User: The target is a DNA-binding protein from Niallia.

Target sequence: MISISNEKELRSYIQDQLLFTSEAAELLECSRQAISLAVKNGTLEPVKDTGKERLFLRSDINAYKERRSRK

Starting minibinder: MNNFFENEENLEEQEEMLAIFKKELAQAEKEMKKIAEEGKKSGKEEEAKRKAQRLFLYLAATALEAFESKGLKESEVFEELMELYNKFIPQ

This is the structural model for those sequences.
């Protein structure tokens, strides 16, 4: 990983690594309800859940997508 | 352009929120030092980097949401986050 030297680079890093529920649903090509069910079942864990918004790590979403598509 | 600084209540709220953030930042830095030390001792430095990244992103998301929801100035939060990131993440 490289050093971050300004606000724009840090903001880009954070935005790239963190996904809102809608962005996670888009990446997984599923509904927001499917995301909520996966969280409830413990198969997907948000990095932060404020009750109003859930945030997911991009790496966790990609791993979940990989697991789901192995057949 | 930014007229929000004309309100003395906004300035007081800004200072209170920044103090809370700096306290949380100090706690996170302590934990990240511990993670880095444990990773070095165990030879699991790559795992330690992932743990540090997760902790950093949690702090960043929490702080930025809090400041944004109150319409507070974020520039100092970004400065402190950049220092923390550069200290522990790009190893």
């Amino acid at each position: 990983m490289i050093s971050i030297s300004n606000e724009k680079e840090l903001r880009s890093y954070i935005q790239d690594q963190l996904l809102f529920t809608s962005e996670a649903a888009e990446l997984l090509e599923c509904s927001r309800q499917a995301i909520s069910l996966a969280v409830k079942n413990g198969t997907l864990e948000p990095v932060k859940d404020t009750g109003k918004e859930r945030l997911f790590l991009r790496s966790d979403i990609n791993a979940y997508k990989e697991r789901r598509s192995r057949k | 352009m930014n007229n929000f600084f004309e309100n003395e209540e906004n300035l007081e709220e800004q200072e209170e929120m920044l103090a809370i953030f700096k306290k949380e930042l100090a706690q996170a830095e302590k934990e990240m030092k511990k993670i880095a030390e444990e990773g070095k001792k165990s030879g699991k430095e790559e795992e330690a980097k992932r743990k540090a990244q997760r902790l950093f992103l949690y702090l960043a998301a929490t702080a930025l949401e809090a400041f944004e929801s109150k319409g507070l100035k974020e520039s100092e939060v970004f400065e402190e986050l950049m220092e923390l990131y550069n200290k522990f993440i790009p190893q």

Advisor: Every structure here, and every gain, loss or tie, is a computational estimate rather than a measurement.

User: The first trial changes the binder's L to V at position 64, E to Q at 65 and E to N at 74. What happens?

Advisor: L64 grazes target I14, E65 has no steady partner, and E74 forms a salt bridge with target R11. The variant ranks about level, so the baseline stays. The new residues make only light contacts, suggesting that this bridge is dispensable here.

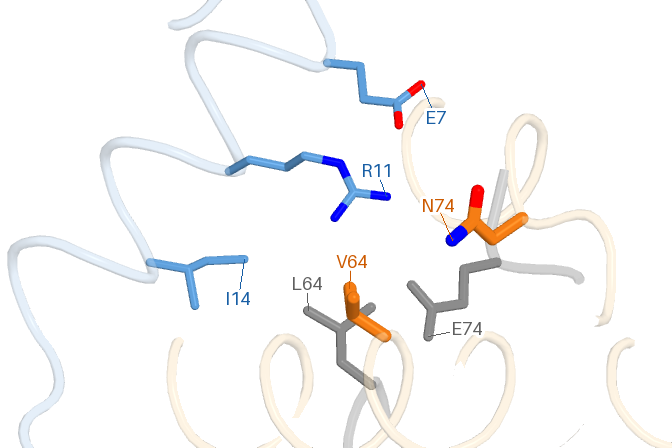
Positions 74 (E to N) and 64 (L to V) near target E7, R11 and I14, with old side chains gray, new ones orange and target residues blue. Dashes in these pictures mark polar contacts in a single prediction; the description keeps to bonds found in a majority of the models.

User: What about L to F at position 64 alone?

Advisor: Again the old leucine only grazes target I14. Predicted affinity is essentially unchanged, and the baseline stands. The ring reaches target F20, but binder L57 loses target Y13 and I14, perhaps cancelling the gain.

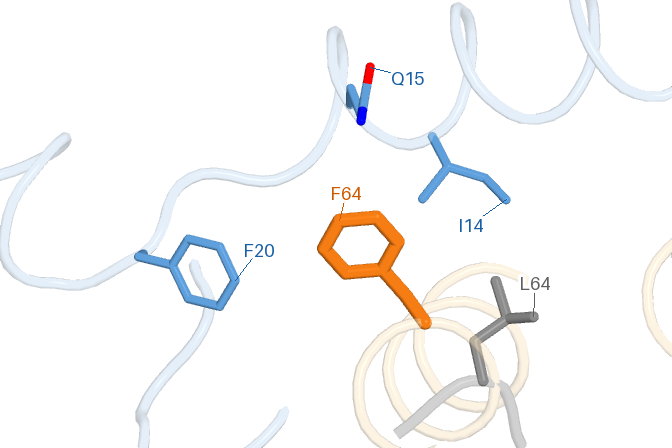
L to F at position 64, with target I14, Q15 and F20.

User: And Q to M at position 53?

Advisor: Q53, in the binder's second helix, hydrogen-bonds to target Y13. The mutation ranks far higher and becomes the baseline. M53 lies against target Y13 and L57, and the pose shifts, bringing binder R50 onto target L57, S59 and D60. A flexible, nonpolar side chain probably suits this aromatic and aliphatic patch better than an amide.

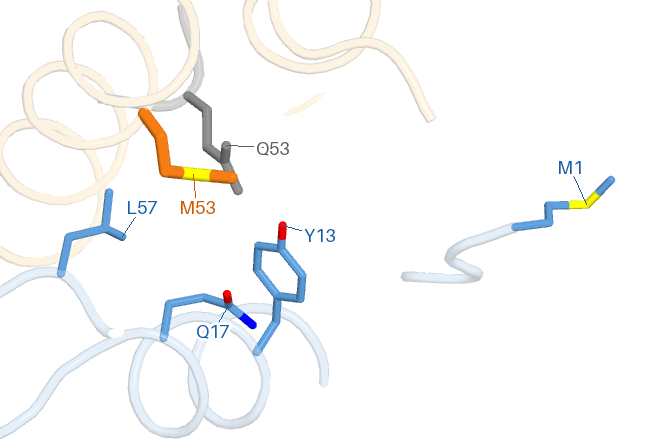
Q to M at position 53, with target M1, Y13, Q17 and L57.

User: How does E to R at position 68 fare?

Advisor: In the new baseline, E68 forms a salt bridge with target R11. Predicted affinity falls sharply, and no reliable complex emerges. Two positive charges facing each other are the likely problem.

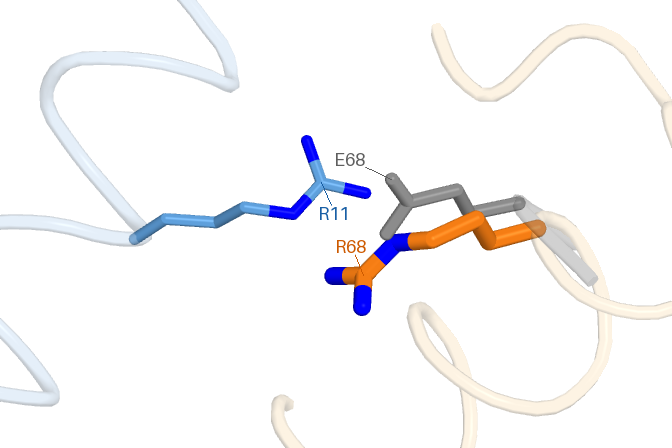
E to R at position 68, overlaid on the earlier pose, with target R11.

User: What about F to R at position 56?

Advisor: F56 rests against target L10. The mutation is computed to be strongly unfavorable, leaving the binder's placement uncertain. A charge presumably fits poorly against that leucine.

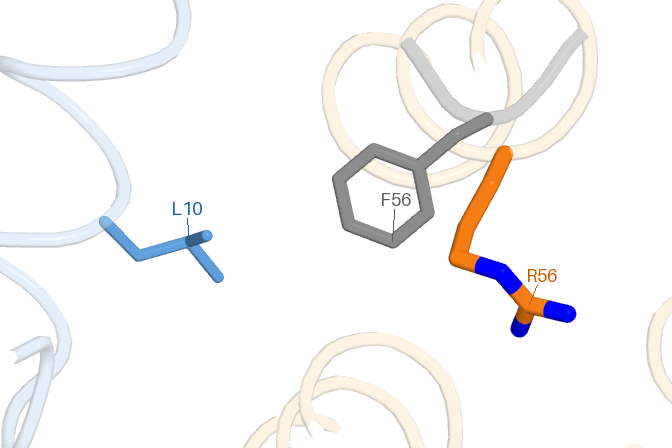
F to R at position 56, with target L10.

User: Now R to Y at position 54, E to I at 65 and E to D at 68?

Advisor: R54 lies across target V47 and L57 and forms salt bridges with E45 and D60. Binder E65 brushes target K48, and E68 pairs with R11. The variant scores far below the baseline, with no dependable pose. Removing the charge between two target acids may matter, but the mutations cannot be separated.

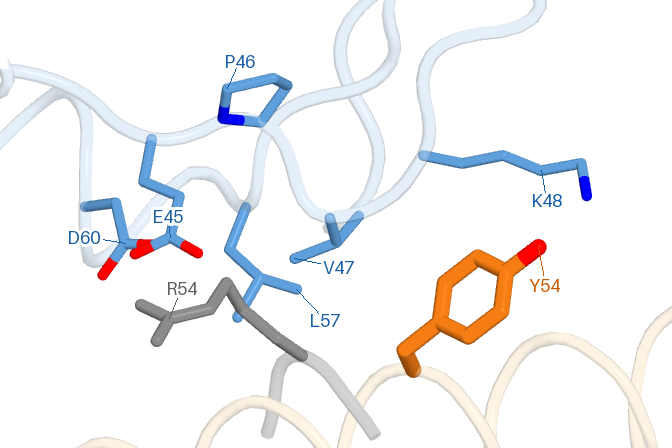
R to Y at position 54, with target E45, P46, V47, K48, L57 and D60.

User: And L to M at position 64?

Advisor: L64 now touches target L10 and R11, with a backbone hydrogen bond to R11. Computed binding goes down steeply. M64 keeps only side contact with R11, and binder R50 leaves target L57, S59 and D60. Since the starting design tolerates other residues here, the sensitivity may belong to the shifted pose.

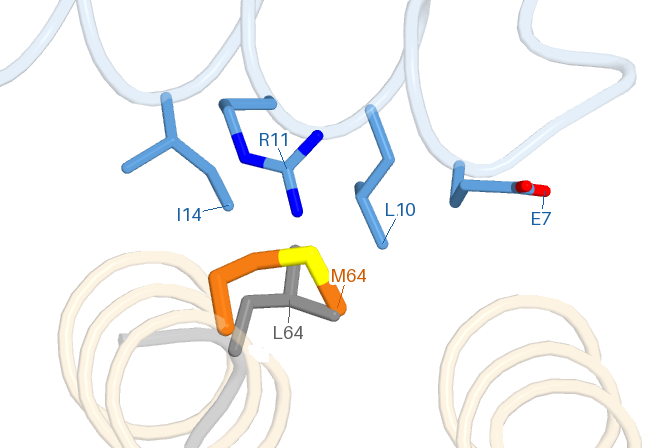
L to M at position 64, the old binder overlaid on the new pose, with target E7, L10, R11 and I14.

User: What does Y to H at position 85 do?

Advisor: Y85, in the third helix, leans on target Y13 and hydrogen-bonds to it. The variant ranks far lower and has no trustworthy pose. The shorter, more polar histidine probably cannot reproduce that fit.

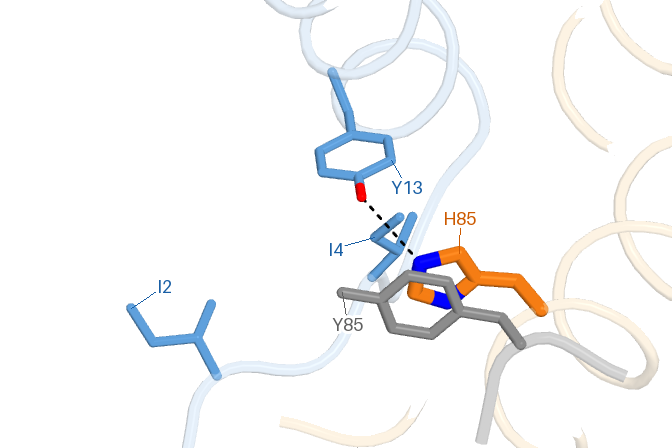
Y to H at position 85, with target I2, I4 and Y13.

User: How about E to Q at position 68 with E to Y at 74?

Advisor: Both glutamates form salt bridges with target R11. Predicted affinity falls a long way, and the docking becomes uncertain. Losing both acids plausibly costs more than losing only E74, though the bulky tyrosine could also interfere.

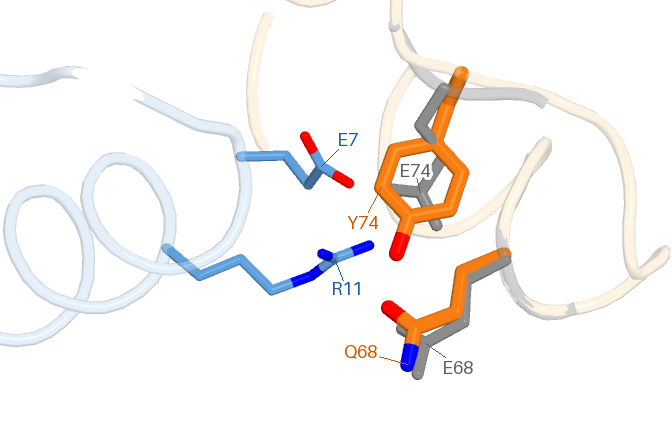
Positions 74 (E to Y) and 68 (E to Q), overlaid on the earlier pose, with target E7 and R11.

User: And A to I at position 61 with F to E at 78?

Advisor: A61 grazes target I14, while F78 covers target I4, S5, N6, E7 and L10. The pair is computed to be strongly unfavorable. In a shifted pose, I61 reaches target I14, L18, V47 and K48. E78 pairs with target R11 but sits close to the like-charged E7. That repulsion may contribute, as may binder R50 and R54 losing contacts.

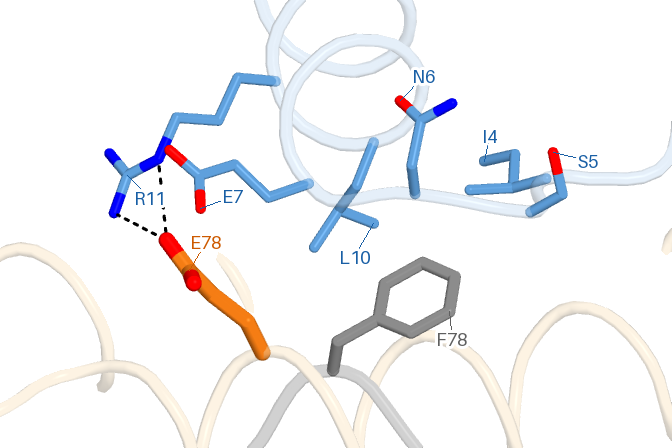
F to E at position 78, with target I4, S5, N6, E7, L10 and R11.

User: What about R to F at position 50, L to M at 64 and E to Q at 65?

Advisor: R50 touches target L57 and S59 and forms a salt bridge with D60. Binder L64 meets target L10 and R11, and E65 brushes K48. The variant scores far below the baseline, without a credible pose. M64 is damaging alone, so the cost of losing R50 remains unclear.

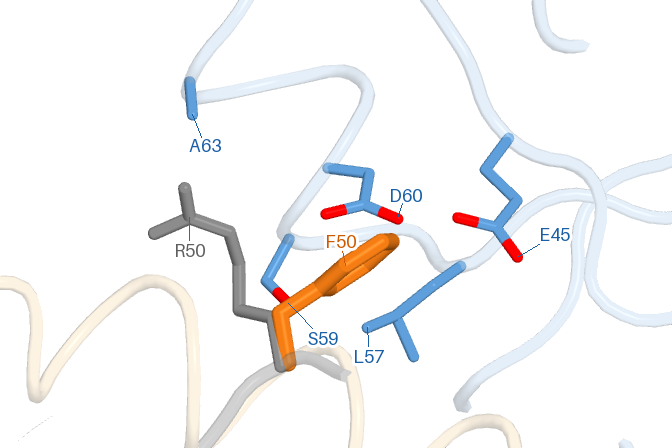
R to F at position 50, overlaid on the earlier pose, with target E45, L57, S59, D60 and A63.

User: Then F to L at position 56, L to V at 64 and Y to W at 85?

Advisor: F56 and L64 share target L10, L64 also meets R11, and Y85 engages target Y13. Computed binding goes down sharply, with no reliable placement. All remain hydrophobic, so shape or the lost hydroxyl may matter.

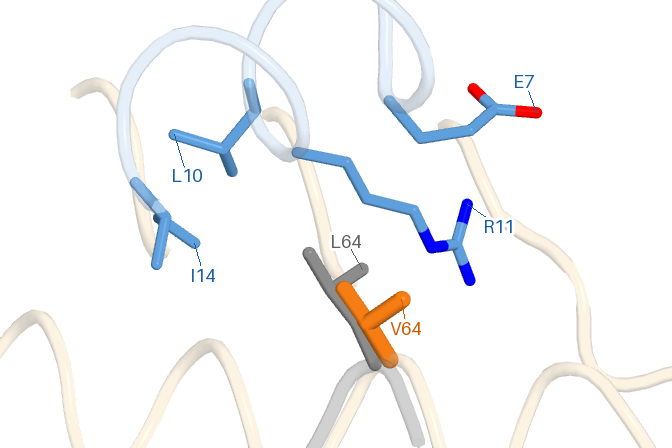
L to V at position 64, overlaid on the earlier pose, with target E7, L10, R11 and I14.

User: What about F to L at position 78 alone?

Advisor: F78 spans target I4 through E7, plus L10. The mutation ranks far lower. L78 touches target E7, L10 and R11 but not the loop before them, and the pose shifts, detaching binder R50. That rearrangement may matter more than side-chain size.

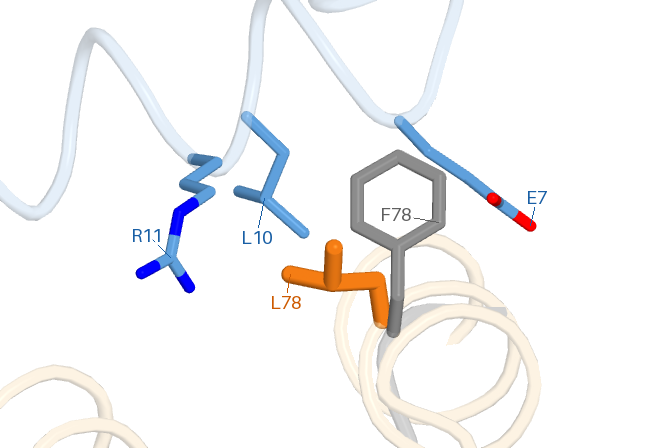
F to L at position 78, the old binder overlaid on the new pose, with target E7, L10 and R11.

User: And E to D at position 65 with Y to F at 85?

Advisor: E65 brushes target K48, and Y85 hydrogen-bonds to target Y13. Predicted affinity falls heavily, and no convincing complex forms. Phenylalanine lacks only the hydroxyl, hinting that this group matters, although D65 could share the blame.

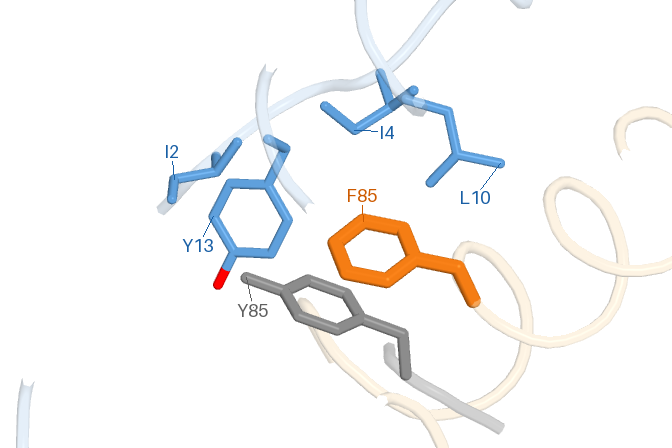
Y to F at position 85, with target I2, I4, L10 and Y13.

User: How do L to F at position 57 and E to L at 68 fare?

Advisor: Binder L57 nestles against target I14, Q17 and L18, and E68 pairs with R11. The variant scores far below the baseline. F57 adds target Y13 and L57, but L68 has no steady partner, and the shifted pose detaches binder R50. The extra contacts apparently cannot offset those losses.

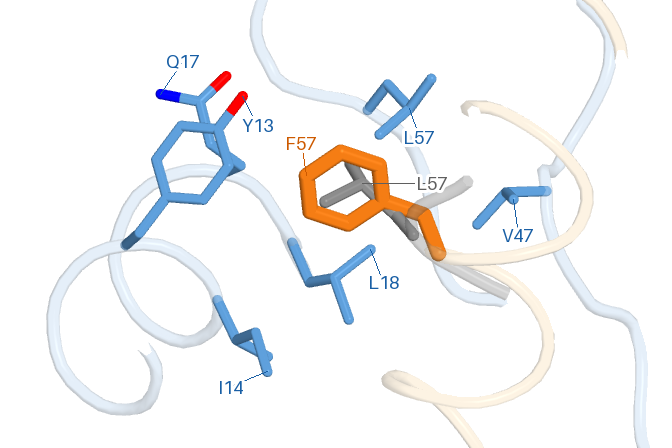
L to F at position 57, with target Y13, I14, Q17, L18, V47 and L57.

User: What about A to V at position 61, M to I at 82 and P to V at 90?

Advisor: A61 grazes target I14, M82 touches target I4 and L10, and P90 has no steady partner. Predicted affinity rises, making this the baseline. V61 lightly touches target I14, L18, K48 and L55, I82 adds N6, and V90 stays free. Binder E65 gains a salt bridge with target K48, and Y85 a hydrogen bond to the I2 backbone, while L64 loses its hydrogen bond. Branched side chains may seat the helices better, but no mutation is isolated.

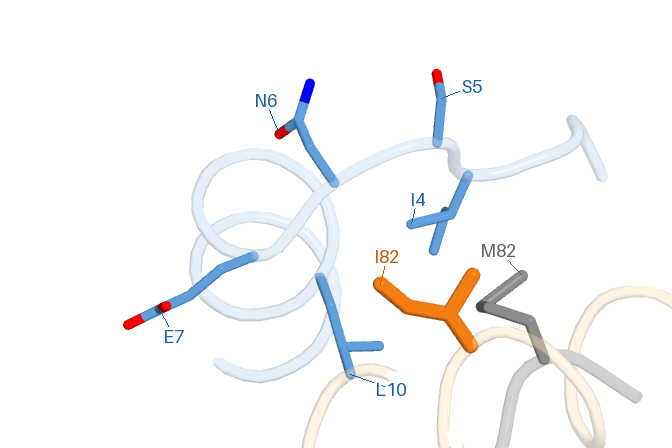
M to I at position 82, with target I4, S5, N6, E7 and L10.

User: And F to A at position 78 with I to F at 89?

Advisor: F78 now touches target E7, L10 and R11, and I89 meets target M1 and S3. The pair scores above the baseline and replaces it. A78 keeps only E7 and F89 only M1, while binder M53 and Y85 also reach target M1. Closer packing around that methionine may help. Given the earlier loss with leucine at 78, the contacts do not explain why alanine is accepted.

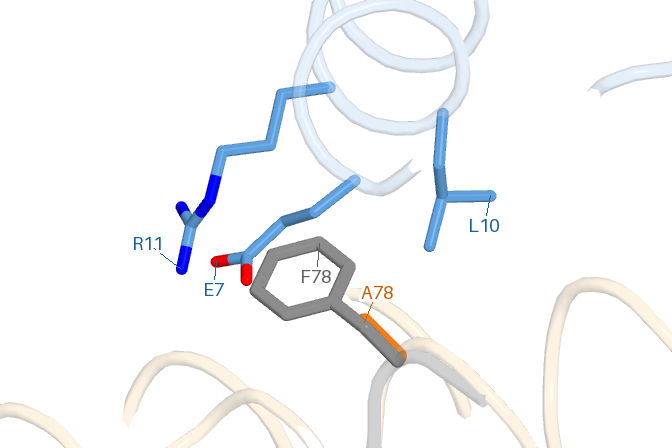
F to A at position 78, with target E7, L10 and R11.

User: What about L to Q at position 57 with N to L at 86?

Advisor: Binder L57 sits against target I14 and L18, while N86 touches target S3 and hydrogen-bonds to the I4 backbone. Computed binding goes down greatly, and the pose is unresolved. Either a polar group on the hydrophobic patch or the lost hydrogen bond could be responsible.

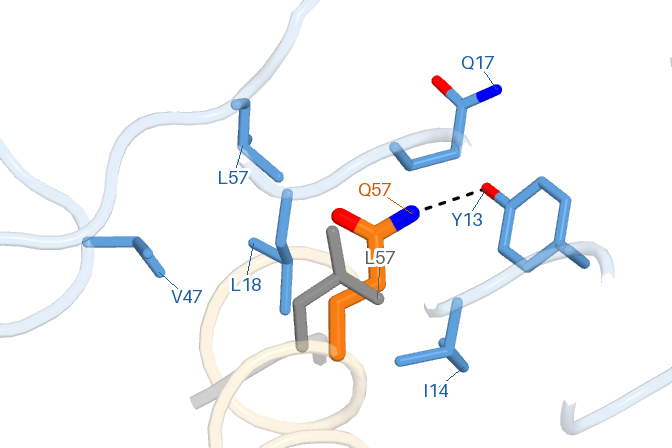
L to Q at position 57, with target Y13, I14, Q17, L18, V47 and L57.

User: And R to W at position 54, S to K at 75 and F to H at 89?

Advisor: R54 bridges target E45 and D60, S75 grazes target E7, and F89 touches target M1. The variant ranks far lower, with no dependable pose. As with Y54, losing the salt bridges is a plausible cause, though not an isolated one.

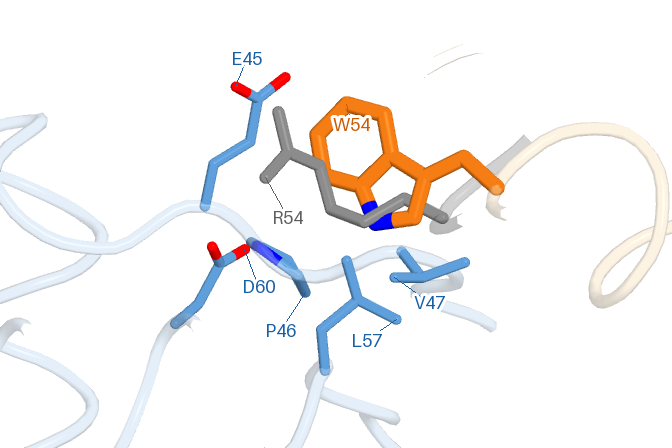
R to W at position 54, with target E45, P46, V47, L57 and D60.

User: Which design comes out best, and what does this target want?

Advisor: The best carries M53, V61, A78, I82, F89 and V90. It ranks far above the start, with a confidently predicted interface.

Final sequence: MNNFFENEENLEEQEEMLAIFKKELAQAEKEMKKIAEEGKKSGKEEEAKRKAMRLFLYLAVTALEAFESKGLKESEVAEELIELYNKFFVQ

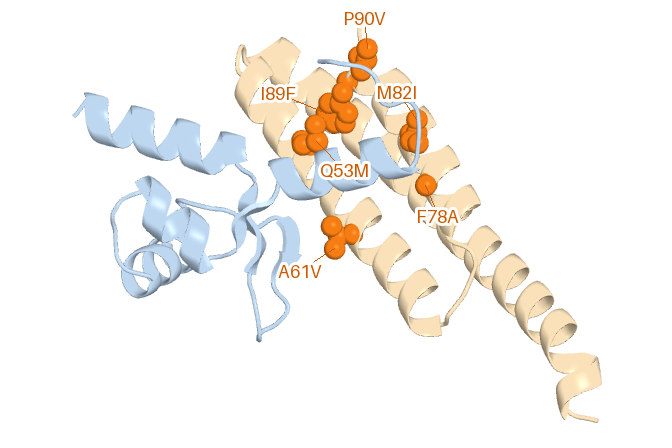
The final complex, with the target pale blue, the binder pale orange and side chains that differ from the start as orange spheres.

The predictions favor a nonpolar center, with binder M53 against target M1, Y13 and L57, the clearest single gain, and binder L57 against target I14 and L18. Along the target's N-terminal loop, they favor Y85 and N86 for backbone hydrogen bonds, with hydrophobic I82 and F89 alongside, though the support for these last three comes from combined mutations.

Around that center, the predictions favor complementary charges: binder R50 and R54 toward target D60, R54 also toward E45, E65 toward K48, and acidic residues near R11. They disfavor arginine at 56 or 68, histidine at 85 and, in the baseline tested, methionine at 64 or leucine at 78. Added contacts are no guarantee, as several variants that gain some while displacing R50 rank far lower.